Designing a nanobody against a bacterial phosphoserine phosphatase

A proline set within a helix is the most distinctive residue of this site on bacterial phosphoserine phosphatase. Around it lie leucines, alanines, a glutamine and several charged side chains. All structures and outcomes here are computed predictions, and none has been confirmed by experiment.

The target sequence: MNRAILFDCDSTLSTIEGIDVLAEQAGVVDQVVPLTTAAMDGRLKLEDAYAARLDLIRPDAAAIEALGQRYIDTRVEGACKAVAALRALGWQVHVVSGGIRQAVLALARHLGVPDERVHAVDLQFDAAGAYAGFDRSSPLARSGGKAEVCRVVLGEVDSVVMVGDGITDLEAGDAGATVIGFGGVVRRDIVARRAHHFIDRADLREVVKLVATPEEFDRVDLLLR

The starting nanobody: QLQLVESGGGLVQPGGSLRLSCEASGFTNSILIMGWYRQAPGKQRELVAFIITETFTDYADSVKGRFTISRDNAKNTVYLQMNSLRPEDTAIYYCAKNARLNFDRPPPPNTYWGKGTPVTVSS

The two are predicted to dock like this:
């Protein structure tokens, strides 16, 4: 019985949206936010918005390293304990994010998730550390990317749970995942209505309560304290 | 080489029309956010119009209904059709990549500029 659980990073494992932090630091929040809104409203393709936001920000390698630390510093309550408990119960834990992989890796390592189970978008830098692009072949830089990663993981395990706050996390349900909507940071009514389960509290230990049997929960009770 | 090359400026009588073109070359990424700014003598450079898609455009109040921004992505070219021109439209017009999406804010720090094309509206 092989089980995988996939966590979104932004507004799920950490309280921040990485692209918004970078946009604020670059002085382009009022450029980036309309592009994000247009993509969510269907007025702009997600892949076009992704490229344009990074072109506006042009984050260097140092900014990405600092973002990684910021993800750790703002991790959601119970994230470390929840991941530890899920691993102790035999869950294969992954991170699946449209965010910047070099920064997401910092949080994932802090949580005990191996690098090969971190799915996100790699950035490219030149020899001076200046922004030089992103992996345009990544499914996570476009619509349907989380569902695609979910299908790959379902080829290796018997069942998948996806935990996240957004519409792109609901799309994992189309690939066969059980979707747990996480509303502890950002509550979206459409996610609350359409997810198979929903968490209103800002504490990721609630995920363990949903996926563990009473006997399993008792086994990890000390890890959750 | 990254270049934005404007053309189509000139001298025109009040009430006349001009069509400005901005051809982009050398950019390896999409030129998604484009705009036109203008600068009259003694005045600050101001945003006239921006375009993201053919249905996602906006205009400064002073030019609404008279100016139309458009693009031809196959040619990497952005246009500004200027109709019903007035003497106060006299300025150097600049094409910009990464135009501000807010008419009350200065251009973003990473805006890329063309060299400009002068427009004079005079009898």
């Amino acid at each position: 019985m092989n089980r995988a659980i996939l966590f979104d990073c932004d507004s799920t494992l950490s309280t921040i949206e990485g692209i918004d932090v970078l946009a604020e630091q670059a002085g382009v929040v009022d450029q980036v936010v309309p592009l994000t809104t247009a993509a969510m409203d269907g007025r702009l393709k997600l892949e076009d918005a992704y490229a344009a936001r990074l072109d506006l920000i042009r984050p260097d390698a140092a900014a990405i390293e600092a973002l990684g630390q910021r993800y750790i510093d703002t991790r959601v309550e119970g994230a470390c304990k929840a991941v530890a408990a899920l691993r102790a119960l035999g869950w294969q834990v992954h991170v699946v994010s449209g965010g910047i992989r070099q920064a997401v890796l910092a949080l994932a390592r802090h949580l005990g998730v191996p690098d090969e189970r971190v799915h996100a978008v790699d950035l490219q830098f030149d020899a001076a550390g200046a922004y030089a692009g992103f992996d345009r072949s990544s499914p996570l830089a476009r619509s349907g990317g989380k569902a695609e990663v979910c299908r790959v993981v379902l080829g290796e395990v018997d069942s998948v749970v996806m935990v996240g706050d957004g519409i792109t996390d609901l799309e994992a349900g189309d690939a066969g995942a059980t979707v747990i909507g996480f509303g502890g940071v950002v509550r979206r009514d459409i996610v609350a209505r359409r997810a198979h389960h929903f968490i209103d509290r800002a504490d990721l230990r609630e995920v363990v309560k949903l996926v563990a049997t009473p006997e399993e929960f008792d086994r990890v009770d000390l890890l959750l304290r | 080489q990254l270049q934005l090359v404007e053309s189509g400026g000139g001298l025109v009588q009040p009430g006349g029309s001009l069509r400005l073109s901005c051809e982009a070359s050398g950019f390896t990424n999409s030129i998604l956010i484009m705009g036109w700014y203008r600068q009259a003598p003694g005045k600050q450079r101001e945003l006239v119009a921006f375009i993201i898609t053919e249905t996602f455009t906006d205009y400064a109040d002073s030019v609404k209904g008279r100016f139309t921004i458009s693009r031809d992505n196959a040619k990497n070219t952005v246009y500004l059709q200027m109709n019903s021109l007035r003497p106060e439209d006299t300025a150097i017009y600049y094409c910009a990549k990464n135009a501000r999406l807010n008419f009350d804010r200065p251009p973003p720090p990473n805006t890329y500029w063309g060299k400009g094309t002068p427009v004079t509206v005079s009898s």

Numbering runs sequentially along each chain, without an antibody scheme. At the start, binder L32 and I33 in CDR1 rest against target D48, A52 and L56, and binder F56 in CDR2 meets target A38. CDR3 forms salt bridges to target D30 and D55 and hydrogen bonds to target Q31. Each variant is made from, and compared with, the best design so far, called the parent sequence.

The first variant, L101V, shortens a CDR3 leucine whose backbone hydrogen-bonds to target Q31. It is a poorer predicted binder and is dropped. No reliable bound arrangement emerges, so the cause is uncertain, though valine's branching next to the backbone may suit this spot badly.

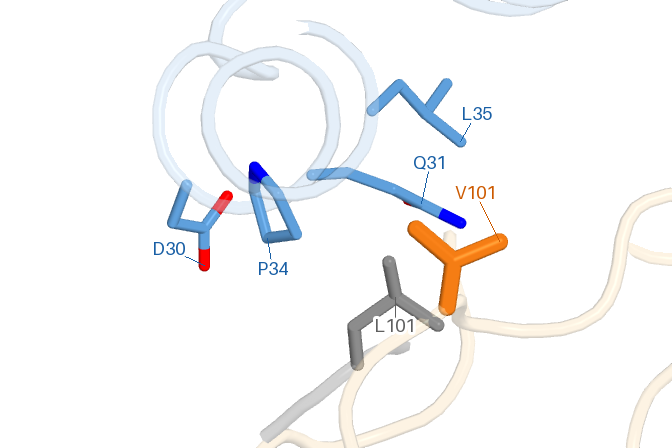
L101V, with the old side chain in gray, the new one in orange, and target D30, Q31, P34 and L35 in blue. These views use one predicted model apiece and draw its polar contacts as dashes; some don't hold up in repeat predictions, and the text doesn't count them.

P108Y replaces a CDR3 proline that only grazes target Q31. The predicted loss is large, and proline stays. The nanobody can no longer be placed with confidence. Proline may hold the loop in shape, or the tyrosine ring may simply lack room.

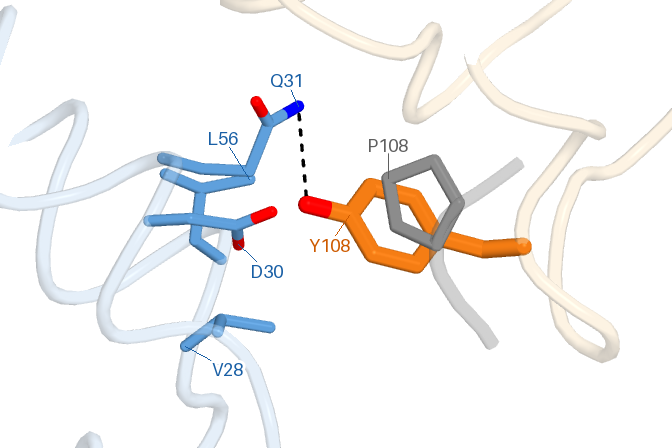
P108Y beside target V28, D30, Q31 and L56.

In CDR2, I52V trims an isoleucine that lightly touches target L35 and L44. This is a better predicted binder and becomes the parent sequence. The valine settles against target L35, suggesting that a smaller hydrophobic side chain fits this leucine surface more closely.

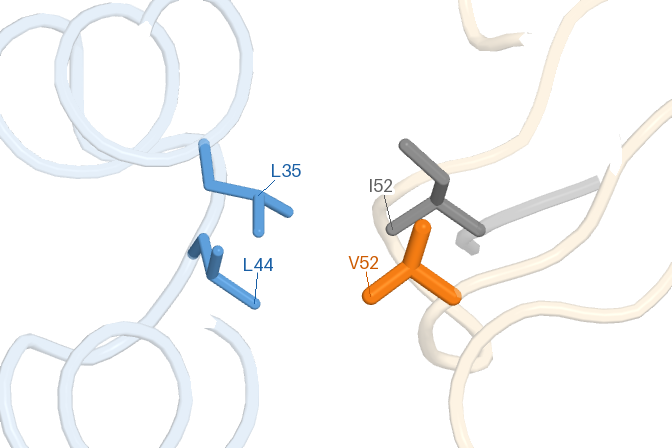
I52V with target L35 and L44.

L101T puts threonine in place of the CDR3 leucine, which now lies against target Q31, P34 and L35 while keeping its backbone hydrogen bond. The result is a large predicted loss, and the change is discarded. No dependable pose is found. A short, polar side chain probably covers the nonpolar proline and leucine poorly.

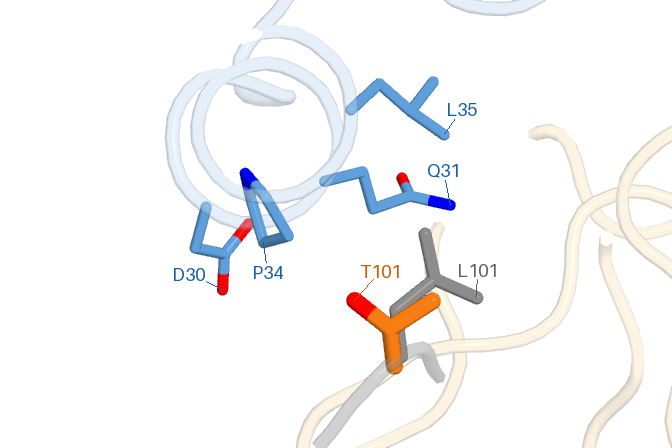
L101T near target D30, Q31, P34 and L35.

Next door, R100P removes an arginine that forms a salt bridge with target D30. The variant is a much poorer predicted binder, so arginine remains. Its placement on the target is unresolved. Besides removing the charge, proline restricts the backbone and lacks an amide hydrogen, which could distort this stretch of CDR3.

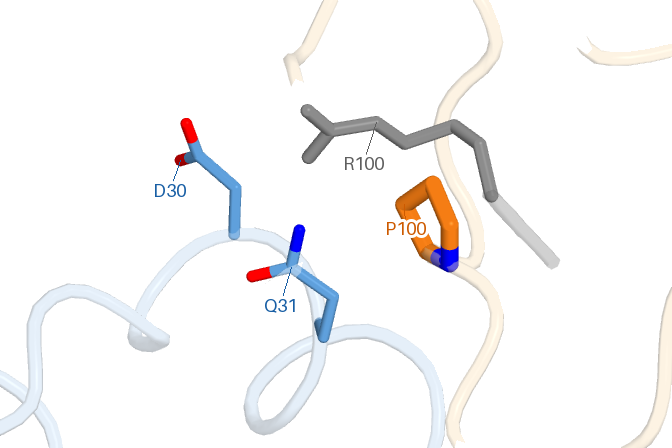
R100P with target D30 and Q31.

I33L rearranges the branching of a CDR1 side chain that rests on target L56. Predicted binding is essentially unchanged, and the parent sequence stands. Leucine keeps that contact. Binder K97 gains a salt bridge to target D55 and binder N98 meets target L56, but binder A99 and L101 lose their backbone hydrogen bonds to target Q31. These shifts may cancel out.

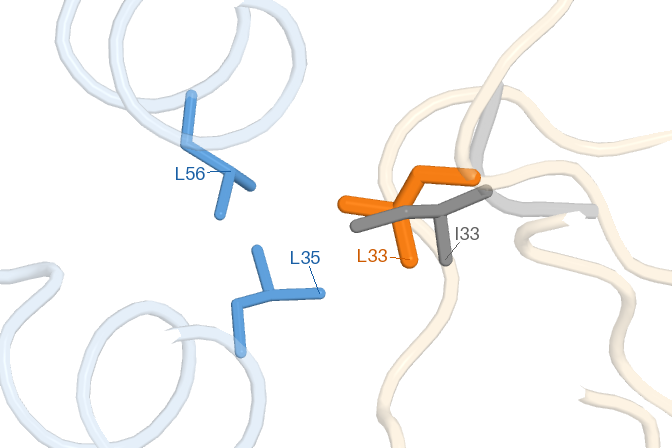
I33L beside target L35 and L56.

Also in CDR1, S30H enlarges a serine that just brushes target D55. A predicted loss follows, and serine is retained. The histidine finds no lasting partner on the target, but so faint an original contact does little to explain the result.

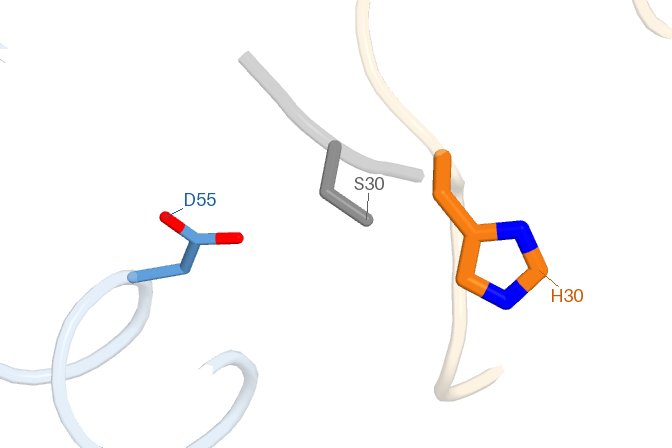
S30H near target D55.

R105L exchanges a CDR3 arginine, salt-bridged to target D30, for leucine. It brings a predicted gain and is carried forward. The leucine lies against the same aspartate, and binder N98 gains a hydrogen bond to target Q31. With binder R100 available to pair with that charge, a second long, flexible arginine may offer less than a compact side chain does.

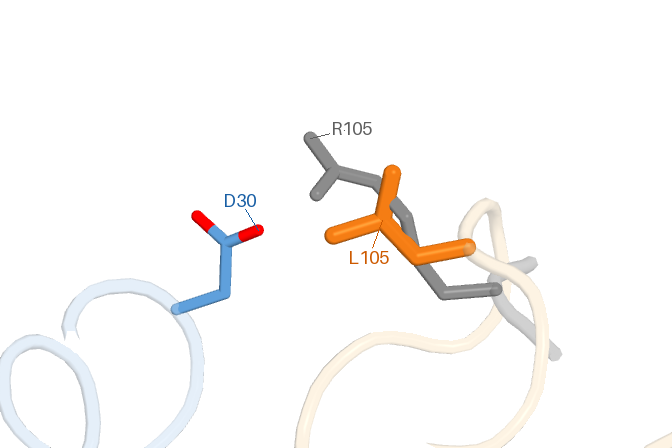
R105L with target D30.

T53S and T55D come together in CDR2. Binder T53 has only glancing contact with target R43 and L44, while binder T55 hydrogen-bonds to the backbone of that arginine. The pair makes a better predicted binder, and both changes join the parent sequence. Binder S53 takes over the hydrogen bond, binder D55 leans on target R43, and binder F56 reaches target P34, although binder I33 leaves target L56. Serine's small size or aspartate's charge near the arginine could help, but their contributions cannot be separated.

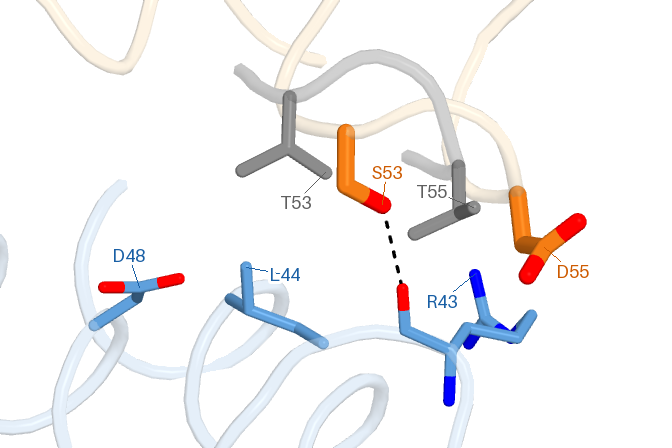
T53S and T55D beside target R43, L44 and D48.

The next variant combines S53T with L101V, altering the serine bonded to target R43 and the leucine covering target Q31, P34 and L35. The predicted loss is large, and neither change is kept. There is no trustworthy pose to inspect. The earlier results at binder position 101 make valine a suspect, though threonine may contribute.

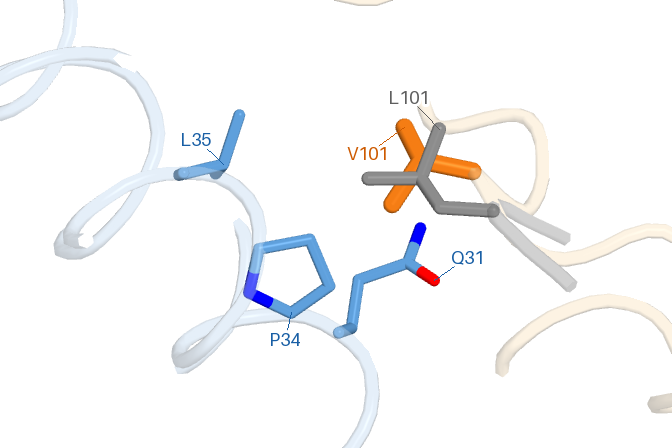
L101V with target Q31, P34 and L35.

I33L is then paired with F56Y. In the parent sequence, binder I33 touches target L35, and binder F56 spans target P34 and A38. This much poorer predicted binder is set aside. The new leucine meets target L56, and the tyrosine keeps only A38. Binder L101 loses its hydrogen bond to target Q31 and its contact with P34, while new links include a hydrogen bond from binder N29 to target R136. Since I33L was neutral in an earlier background, the added hydroxyl near a nonpolar patch is a plausible cause, but it is not tested alone.

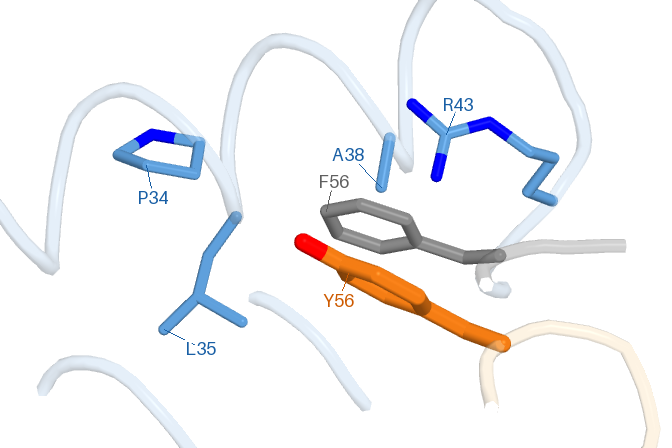
F56Y among target P34, L35, A38 and R43.

L101V now returns by itself, with the leucine still contacting target Q31, P34 and L35. It produces a large predicted loss, so leucine stays. Valine touches P34 and L35 but gives up both the packing and the hydrogen bond at Q31, and the CDR1 contacts rearrange. Leucine's extra reach seems to let it span this part of the helix.

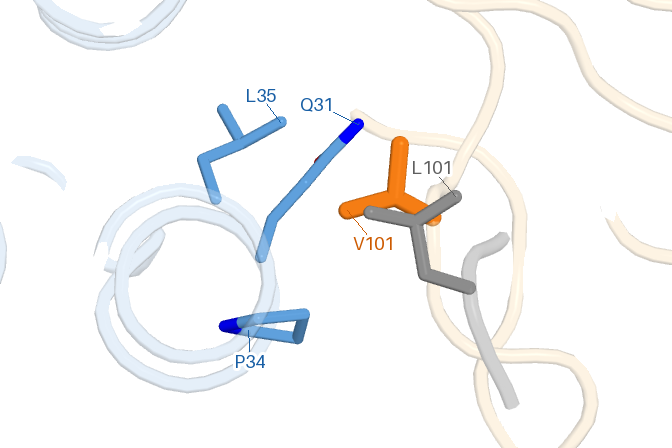
L101V against target Q31, P34 and L35.

S30D and N102G alter two loops at once. Binder S30 by now sits against target D55 with a backbone hydrogen bond, whereas binder N102 in CDR3 has no stable target contact. Predicted binding stays about level, and the pair is not adopted. Neither new residue engages the target steadily. The nanobody shifts, gaining CDR1 contacts with target A51, A52 and L56 while losing contacts with D48 and R43, apparently an even trade.

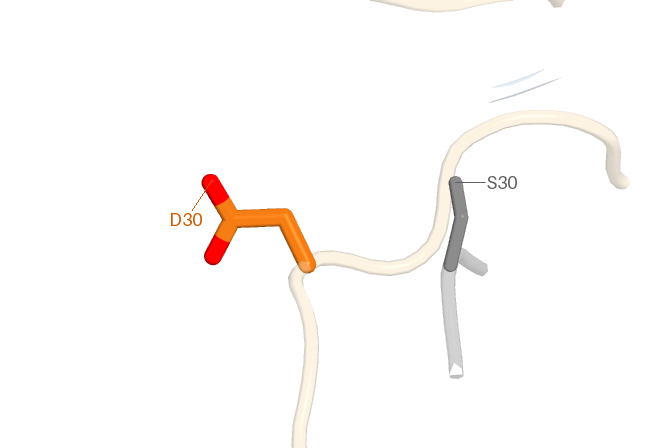
S30D, with the old binder laid onto the new pose and no target residue close enough to draw.

S30R puts a long, positive side chain in place of that same serine beside target D55. There is no clear predicted gain or loss, and the parent sequence holds. The arginine forms a salt bridge with target D48 and hydrophobic contacts are redistributed, but binder S53 and D55 let go of target R43, which may offset the new bridge.

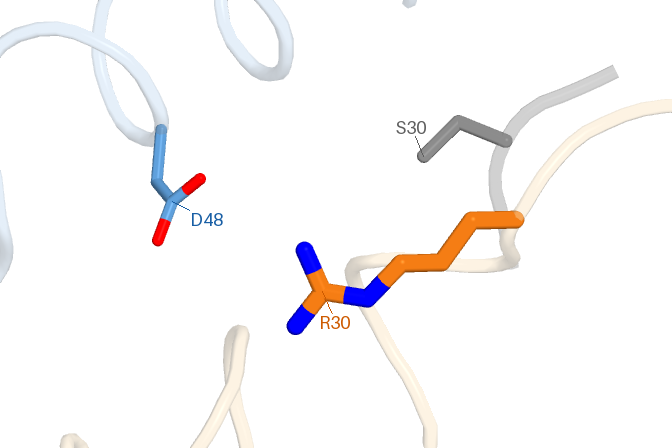
S30R near target D48, with the old binder laid onto the new pose.

S30D is also tried with R100H, replacing the serine bonded to target D55 and the arginine paired with target D30. The variant is a better predicted binder, and both changes are kept. Binder D30 only skims target R136, while binder H100 rests on target D30. The pose shifts, bringing binder I33 onto target A52 and L56 and binder V52 onto target L35. Binder L32 leaves target D48, and binder S53 and D55 leave target R43. Improved hydrophobic packing may explain the gain, though neither change can take sole credit. The salt bridge at binder position 100 appears dispensable, which points to the backbone as the problem in R100P.

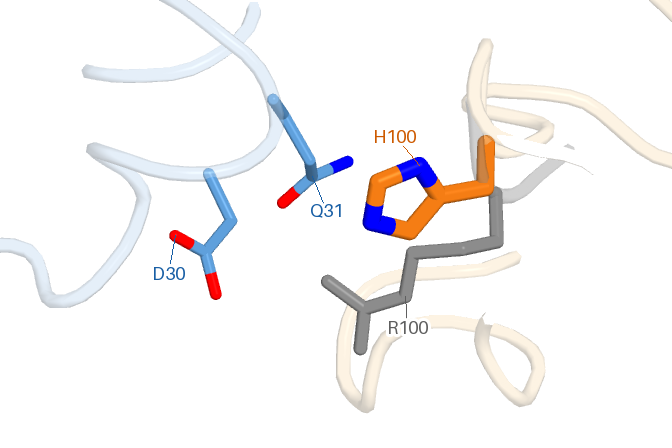
R100H beside target D30 and Q31.

That variant is the best overall. Carrying S30D, I52V, T53S, T55D, R100H and R105L, it is a much better predicted binder than the starting nanobody, with a confidently modelled interface.

Its sequence: QLQLVESGGGLVQPGGSLRLSCEASGFTNDILIMGWYRQAPGKQRELVAFIVSEDFTDYADSVKGRFTISRDNAKNTVYLQMNSLRPEDTAIYYCAKNAHLNFDLPPPPNTYWGKGTPVTVSS

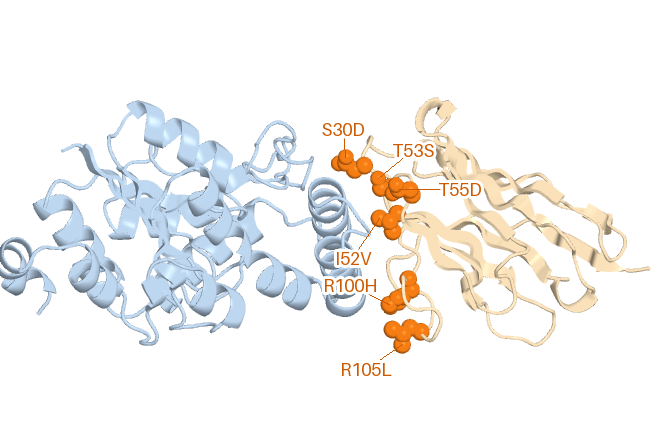
The final complex, with the target in pale blue, the binder in pale orange and the side chains that differ from the start as orange spheres.

For this target, the predictions favor well-fitted hydrophobic side chains at the center of the interface. Binder L32 and I33 cover target L35, A51, A52 and L56, a small V52 fits against target L35 and L44, and binder F56 lies across target A38, R43 and L44. The clearest preference is for leucine at binder position 101, over target P34 and L35.

Polar contacts complete the site: binder K97 pairs with target D55, binder S53 hydrogen-bonds to target D48, and binder N110 to target Q31. Near target D30, the favored design has histidine at binder position 100 and leucine at 105, so an acidic neighbor need not call for arginine. The predictions argue against valine or threonine at binder position 101, proline at 100, tyrosine in place of P108, histidine at 30 and, less certainly, tyrosine at 56.